# Mutations in a minibinder against a Clostridium DsbA family oxidoreductase

The target is a DsbA family oxidoreductase from Clostridium.

Target sequence: MTLNIKVYSDFVCPFCFLGEETLSQAVKGKNVNIQWMPFELRPEPSPRIDPWKDSSKLNSWNNFIEPMAKKLGIDMKLPKLSPHPYTNLAFEGYHYAVEFGKGNEYVERVFKGFFKEELDIGKVEILSKLAEEIGLNKEKFSEVLNTRKYKDKQEEVLKQAYEESNITAVPTIFIGDEVVQGITSKENLEEIIKRQLLKNN

Starting binder sequence: SKKEKFKKVMEKLENIKNPFIRRLLKPHIEKAKEMIKDDKKVDNAMFYLAQAMYEVLLEIEDEELKELYRELLDVVFSKN

Predicted starting complex, target first:
Amino acid sequence: MTLNIKVYSDFVCPFCFLGEETLSQAVKGKNVNIQWMPFELRPEPSPRIDPWKDSSKLNSWNNFIEPMAKKLGIDMKLPKLSPHPYTNLAFEGYHYAVEFGKGNEYVERVFKGFFKEELDIGKVEILSKLAEEIGLNKEKFSEVLNTRKYKDKQEEVLKQAYEESNITAVPTIFIGDEVVQGITSKENLEEIIKRQLLKNN
Amino acid sequence: SKKEKFKKVMEKLENIKNPFIRRLLKPHIEKAKEMIKDDKKVDNAMFYLAQAMYEVLLEIEDEELKELYRELLDVVFSKN
């Protein structure tokens, strides 16, 4: 039996990137299905996150995100983009990628593009290049984003995520009937997955 | 033990000098205390509280809270 995992997440959220990296390691070789649940921290028209114009956010990165990443052994950068992009188009691309069985590869590639390569994932051109690198057709992907084919789908999923009870922060990870709010260690995720797989036995 | 060290950090947070930080963290500390009644949730509780402290520091700079955050990370990543 495949264990179902749901991850409420946003591409510009530093803890979500740390969570993706640790979860990816914890699920290696295991019979799991991961569904990503888009949770835009700053949906249009909310003001975007901008650590480069807000010293408290920059200080929090330097004092909290960077030390946590270092202790987890995860390489990441605070992207030199001011402000950080809206993520609605990135999530519209996710809905397309899922139709081709590339949802997990897409999420991984977009997170890496933002937090390791400092790419502007709010731009169709950038997202289309990333999609091509994971085997999607660049021109069709670009057309999907330019025509906003998945706009209504993304808005519906986001509305449902806001209405999901007890979702107060991202990441939030549902592993079978257990919930992890925030991040945790690879080892703890492995233990949760192991006992949930045993329950489905 | 990590659980006992974590309890000491939570006690220090409950007595942090800045009253606005105490008020903001109180519900999160109470949730973490409830979580650790189950030994399987101690790791989750420590990370949960670390994220709550980070979110407070996005809005309020406080040197005591910064020090306690680093102390918490030392507990999280300590052996045993």

All structures and binding effects described here are computed predictions, not measurements.

## The middle of helix 3

Trial 1. What happens when binder glutamine 51 is mutated to alanine?

Prediction: The variant underperforms in silico against the reference, meaning the best design so far, here the starting binder. Gln51, on helix 3, rests against target Phe15 and hydrogen-bonds to the backbone of target Val170. With alanine, no reliable binding arrangement emerges, possibly because a methyl group cannot reach Phe15.

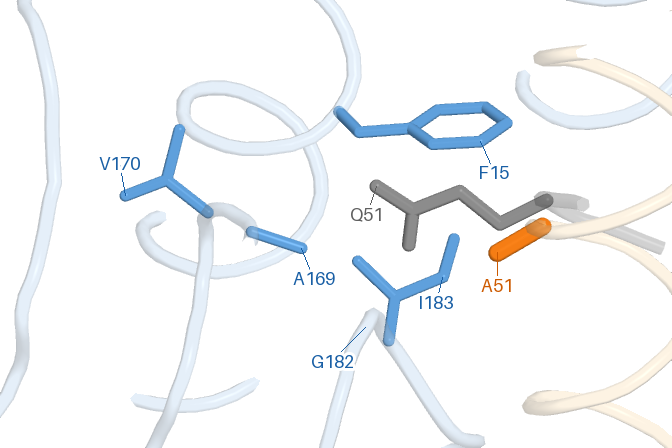
Glutamine 51 to alanine, with the old side chain gray, the new one orange, and target residues including Phe15 and Val170 blue. Dashes in these pictures mark polar contacts in a single prediction; the description keeps to bonds found in a majority of the models.

Trial 2. How does glutamine 51 to tyrosine compare with the reference?

Prediction: The two are about level, so glutamine stays. Tyrosine preserves the contacts with target Phe15 and Val170 and adds packing on target Ala169, while binder Tyr54 and Leu58 stop packing against target Ser60. An aromatic ring appears to fit, with gains and losses that may cancel.

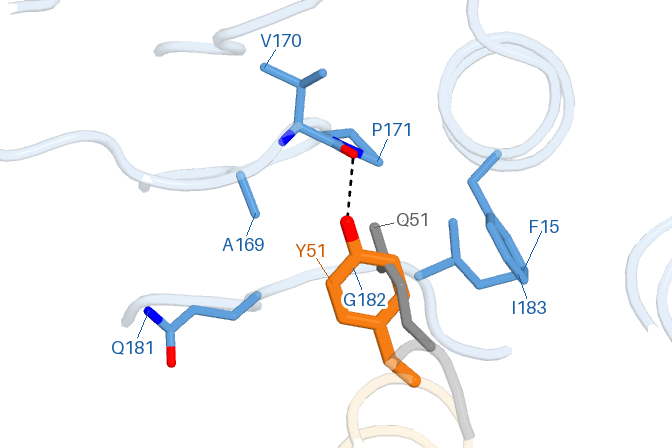
Glutamine 51 to tyrosine, beside target Phe15, Ala169 and Val170.

## The binding face of helix 4

Trial 3. What does leucine 73 to asparagine do?

Prediction: It is expected to diminish binding and is not kept. Binder Leu73 lies against Met68 in a target helix, whereas the asparagine variant cannot be placed with confidence. A polar amide is probably a poor partner for the greasy methionine side chain.

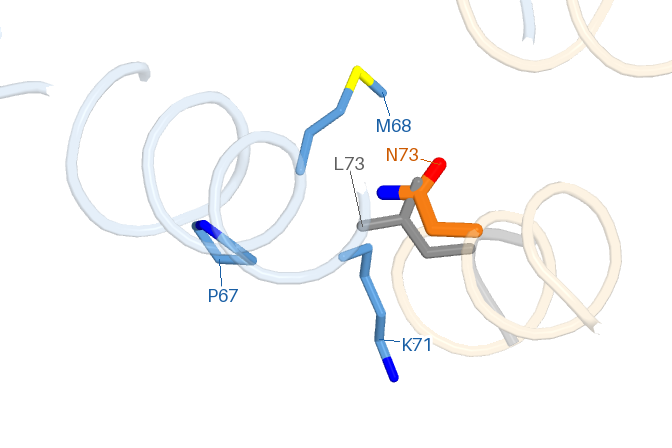
Leucine 73 to asparagine, facing target Pro67, Met68 and Lys71.

Trial 4. How does the binder respond to tyrosine 69 to tryptophan?

Prediction: This variant is inferior by the score, so tyrosine remains. Binder Tyr69 both packs against target Phe64 and hydrogen-bonds to its backbone. Tryptophan yields no trustworthy model of the complex, and either its larger ring system or its lack of a hydroxyl could be responsible.

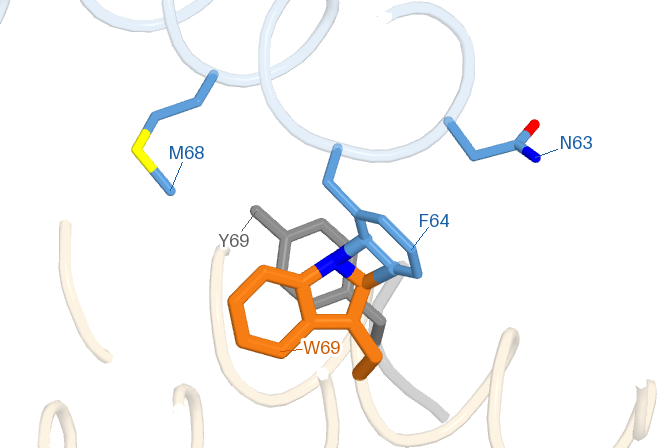
Tyrosine 69 to tryptophan, near target Asn63, Phe64 and Met68.

## Along helix 3

Trial 5. What is the effect of asparagine 44 to threonine?

Prediction: Computed binding hardly changes, and the reference stands. Binder Asn44 only grazes target Val179, Val180, Thr184 and Asn188. Threonine, which offers a methyl and a hydroxyl, packs against Val180 and hydrogen-bonds to Asn188, but these closer contacts bring no evident advantage.

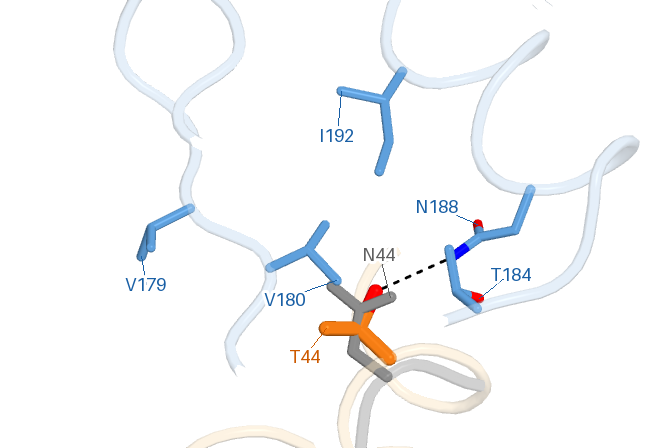
Asparagine 44 to threonine, among target Val179, Val180, Thr184 and Asn188.

Trial 6. Where does glutamine 51 to methionine rank?

Prediction: It roughly ties the reference in silico and is not adopted. Methionine gives up the hydrogen bond to target Val170 but packs against target Phe15 and Gly182; binder Leu58 also loses its packing on target Ser60. The tie suggests that reaching Phe15 matters more than the hydrogen bond.

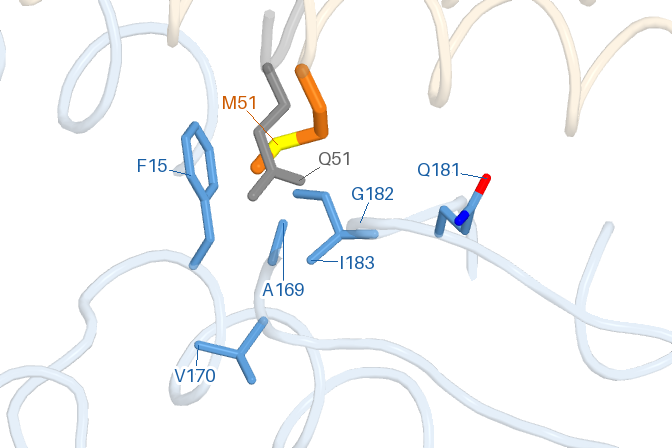
Glutamine 51 to methionine, with target Phe15, Val170 and Gly182.

Trial 7. What follows from leucine 58 to glutamate?

Prediction: The variant is comparable by the score, so leucine stays. Binder Leu58 leans on target Ser60 and has a backbone hydrogen bond with target Ser56. Glutamate retains that bond and trades the packing for a backbone hydrogen bond to Ser60 and a salt bridge with target Lys57. The cost of drawing charged groups out of water may offset the new pairing.

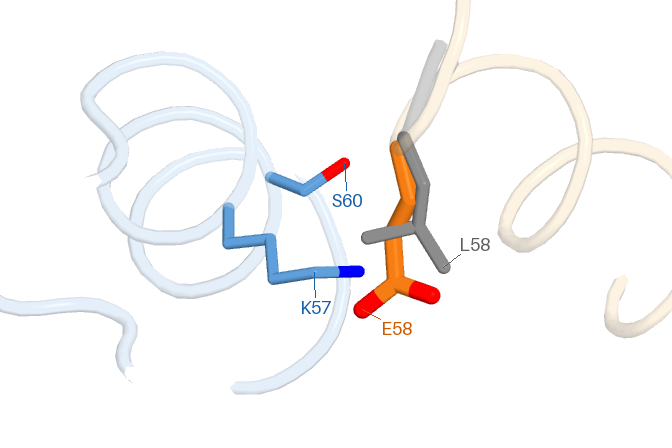
Leucine 58 to glutamate, next to target Lys57 and Ser60.

Trial 8. How does leucine 57 to isoleucine fare?

Prediction: It underperforms in silico and is set aside. Binder Leu57 packs against target Phe64 and forms a backbone hydrogen bond to target Ser60. With isoleucine, the binder's placement becomes uncertain. These side chains are the same size, so branching next to the backbone may be what fits poorly.

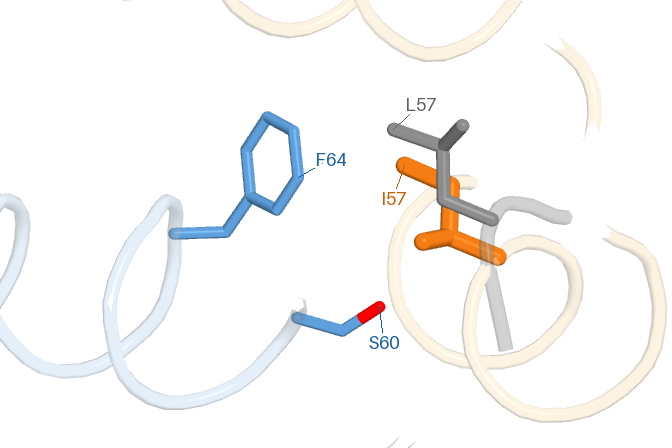
Leucine 57 to isoleucine, opposite target Ser60 and Phe64.

## Helices 4 and 2

Trial 9. What does phenylalanine 77 to leucine change?

Prediction: Modelled binding stays about the same, and phenylalanine is retained. At this position near the end of helix 4, either residue packs against target Met68, Lys71 and Leu72, although leucine shifts the binder's pose. Binder Asp43 and Asn44 gain hydrogen bonds to target Asn188 and the target Gln181 backbone, respectively. Perhaps offsetting this, binder Lys31 loses its bond to Gln181, binder Phe47 leaves target Met68 and Thr184, and binder Lys40 approaches the like charge of target Lys199.

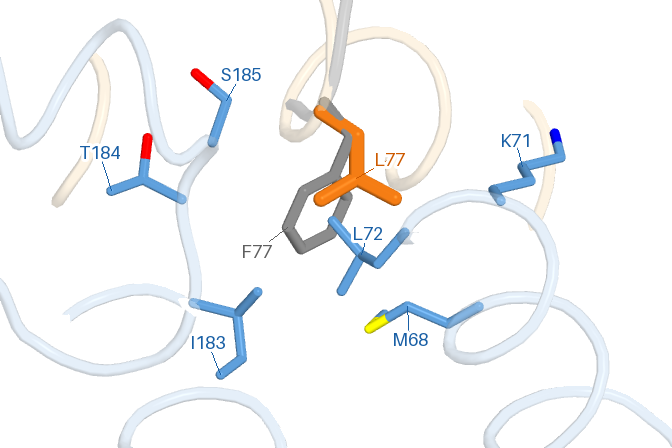
Phenylalanine 77 to leucine, with the old binder overlaid on the new pose near target Met68, Lys71 and Leu72.

Trial 10. What is the outcome of phenylalanine 20 to aspartate?

Prediction: The mutation is predicted to boost binding greatly, and this design becomes the reference. Neither residue at this helix 2 position makes a lasting contact with the target. Elsewhere, binder Lys31 gains packing on target Gln181, while binder Asp43 and Asn44 gain hydrogen bonds to the backbones of target Ser185 and Gln181, respectively. The effect seems indirect, perhaps through how the binder's helices settle; the contacts do not reveal its cause.

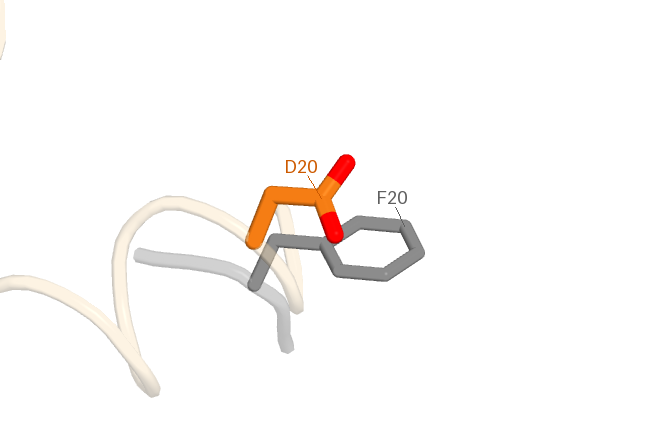
Phenylalanine 20 to aspartate, with no target residue near enough to be drawn.

Trial 11. With Asp20 in the binder, how does lysine 66 to valine perform?

Prediction: It outperforms the reference in silico and is carried forward. On helix 4, the reference's Lys66 and the new valine both pack against target Asn63. Farther away, binder Asn44 gains packing and a backbone hydrogen bond with target Thr184, and binder Glu61 settles against target Ser56. These adjustments may outweigh the loss of the salt bridge between binder Asp74 and target Lys71.

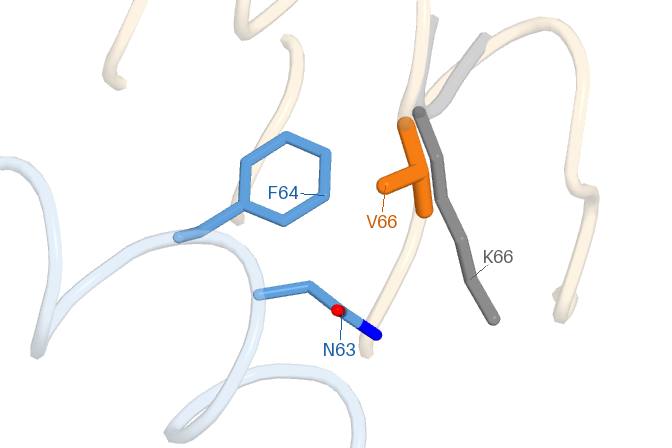
Lysine 66 to valine, beside target Asn63 and Phe64.

Trial 12. What results from phenylalanine 77 to isoleucine?

Prediction: The design is inferior by the score, and the reference holds. Binder Phe77 spans target Met68, Lys71 and Leu72, but isoleucine reaches only Lys71. Since leucine maintains these contacts without penalty in the starting design, reach and shape seem to count as well as hydrophobicity.

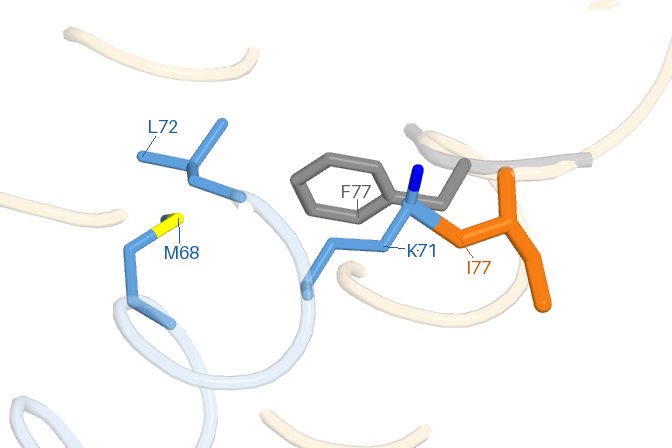
Phenylalanine 77 to isoleucine, facing target Met68, Lys71 and Leu72.

## Nonpolar and polar contacts of helix 3

Trial 13. How does methionine 53 to leucine compare?

Prediction: It is essentially neutral in silico, so methionine stays. Binder Met53 packs against target Phe64, which leucine merely brushes. Binder Val66 picks up contact with that ring, possibly compensating, while binder Leu58 loses its packing on target Ser60.

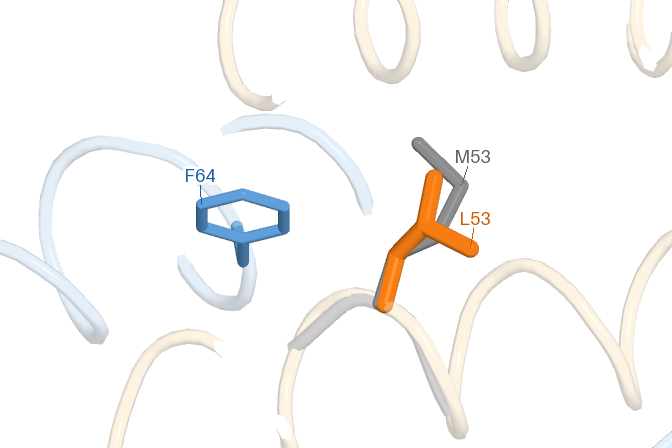
Methionine 53 to leucine, near target Phe64.

Trial 14. What happens with asparagine 44 to aspartate?

Prediction: The mutation is predicted to diminish binding sharply and is dropped. In this reference, binder Asn44 nestles against target Val180 and Thr184, hydrogen-bonds to the backbones of target Gln181 and Ile183, and has a backbone hydrogen bond with Thr184. Aspartate replaces all this with a hydrogen bond to target Asn188. Binder Lys31 and Lys40 lose packing on target Gln181 and Arg195, respectively, and binder Asp43 loses its bond to Thr184, although binder Asp74 regains its salt bridge with target Lys71.

A likely reason is that a carboxylate, unlike an amide, cannot donate a hydrogen bond and is costly to bury. The tolerated threonine is uncharged and can donate, though its trial uses a reference in which position 44 is scarcely engaged.

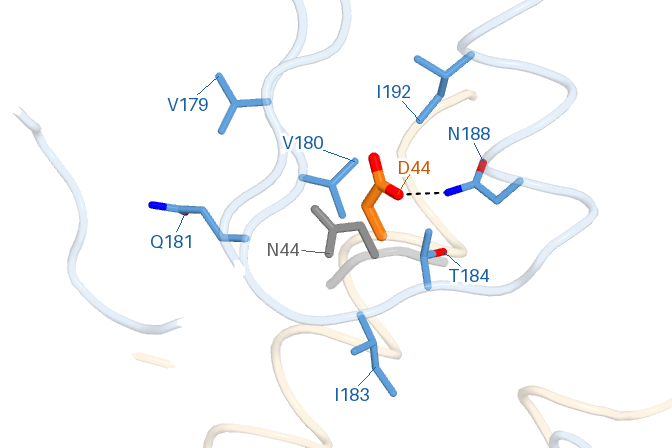
Asparagine 44 to aspartate, among target Val180, Gln181, Ile183, Thr184 and Asn188.

Trial 15. Where does leucine 57 to serine rank?

Prediction: It is superior by the score and gives the new reference. Binder Leu57 rests on target Ser60 and Phe64; serine still touches Phe64 and hydrogen-bonds to Ser60. Binder Val66 also gains contact with Phe64, while binder Leu58 loses its packing on Ser60 and its backbone bond to target Ser56. Together with the isoleucine result, this suggests a tight spot that suits a small polar side chain.

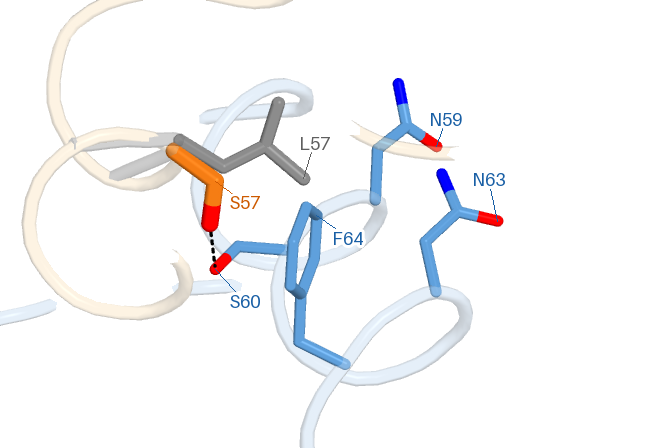
Leucine 57 to serine, with target Asn59, Ser60, Asn63 and Phe64.

Trial 16. What is the effect of glutamine 51 to glutamate?

Prediction: Expected binding is little altered, and glutamine is kept. Glutamate loses the hydrogen bond to the backbone of target Val170 but still lies against target Phe15. As with methionine, that packing appears to be enough.

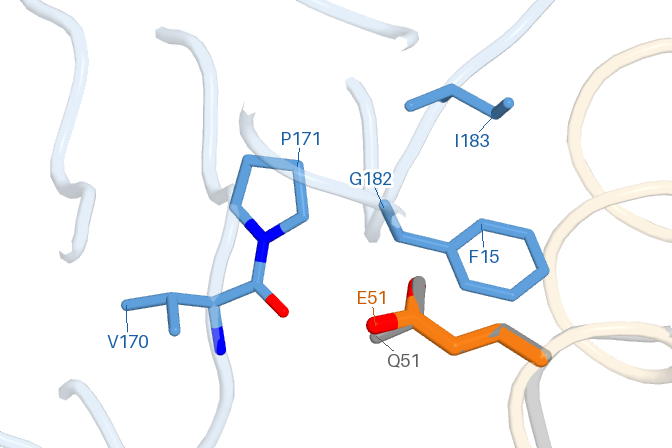
Glutamine 51 to glutamate, beside target Phe15, Val170 and Pro171.

## The interface as a whole

The best design carries phenylalanine 20 to aspartate, lysine 66 to valine and leucine 57 to serine. It outperforms the starting binder in silico by a wide margin, and its interface is modelled with confidence.

Best binder sequence: SKKEKFKKVMEKLENIKNPDIRRLLKPHIEKAKEMIKDDKKVDNAMFYLAQAMYEVSLEIEDEELVELYRELLDVVFSKN

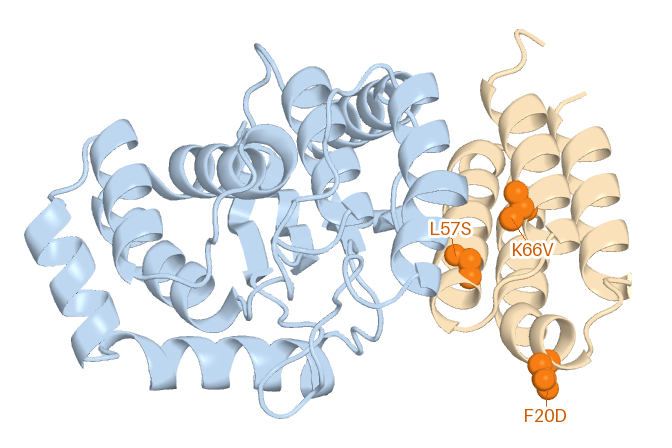
The whole final complex, with the target pale blue, the binder pale orange, and side chains that differ from the start as orange spheres.

The predictions favor a binder that covers the target's nonpolar surface. Binder Phe47, Leu73 and Phe77 gather around target Met68, while binder Tyr54 and Tyr69 meet target Phe64, although Phe47 and Tyr54 are never varied. Position 73 prefers leucine to asparagine, and position 69 tyrosine to tryptophan. Position 77 accepts phenylalanine or leucine, and position 51 appears to need a side chain long enough to reach target Phe15, whether polar or not.

Around this core, the predictions favor a neutral hydrogen-bond donor at binder position 44, facing target Gln181 to Thr184, and serine at 57, facing target Ser60. They also prefer valine to lysine at 66 and, away from the interface, aspartate to phenylalanine at 20. They disfavor alanine at 51, isoleucine at 57 or 77 and especially aspartate at 44, and give little reason to pursue salt bridges with target Lys57 or Lys71.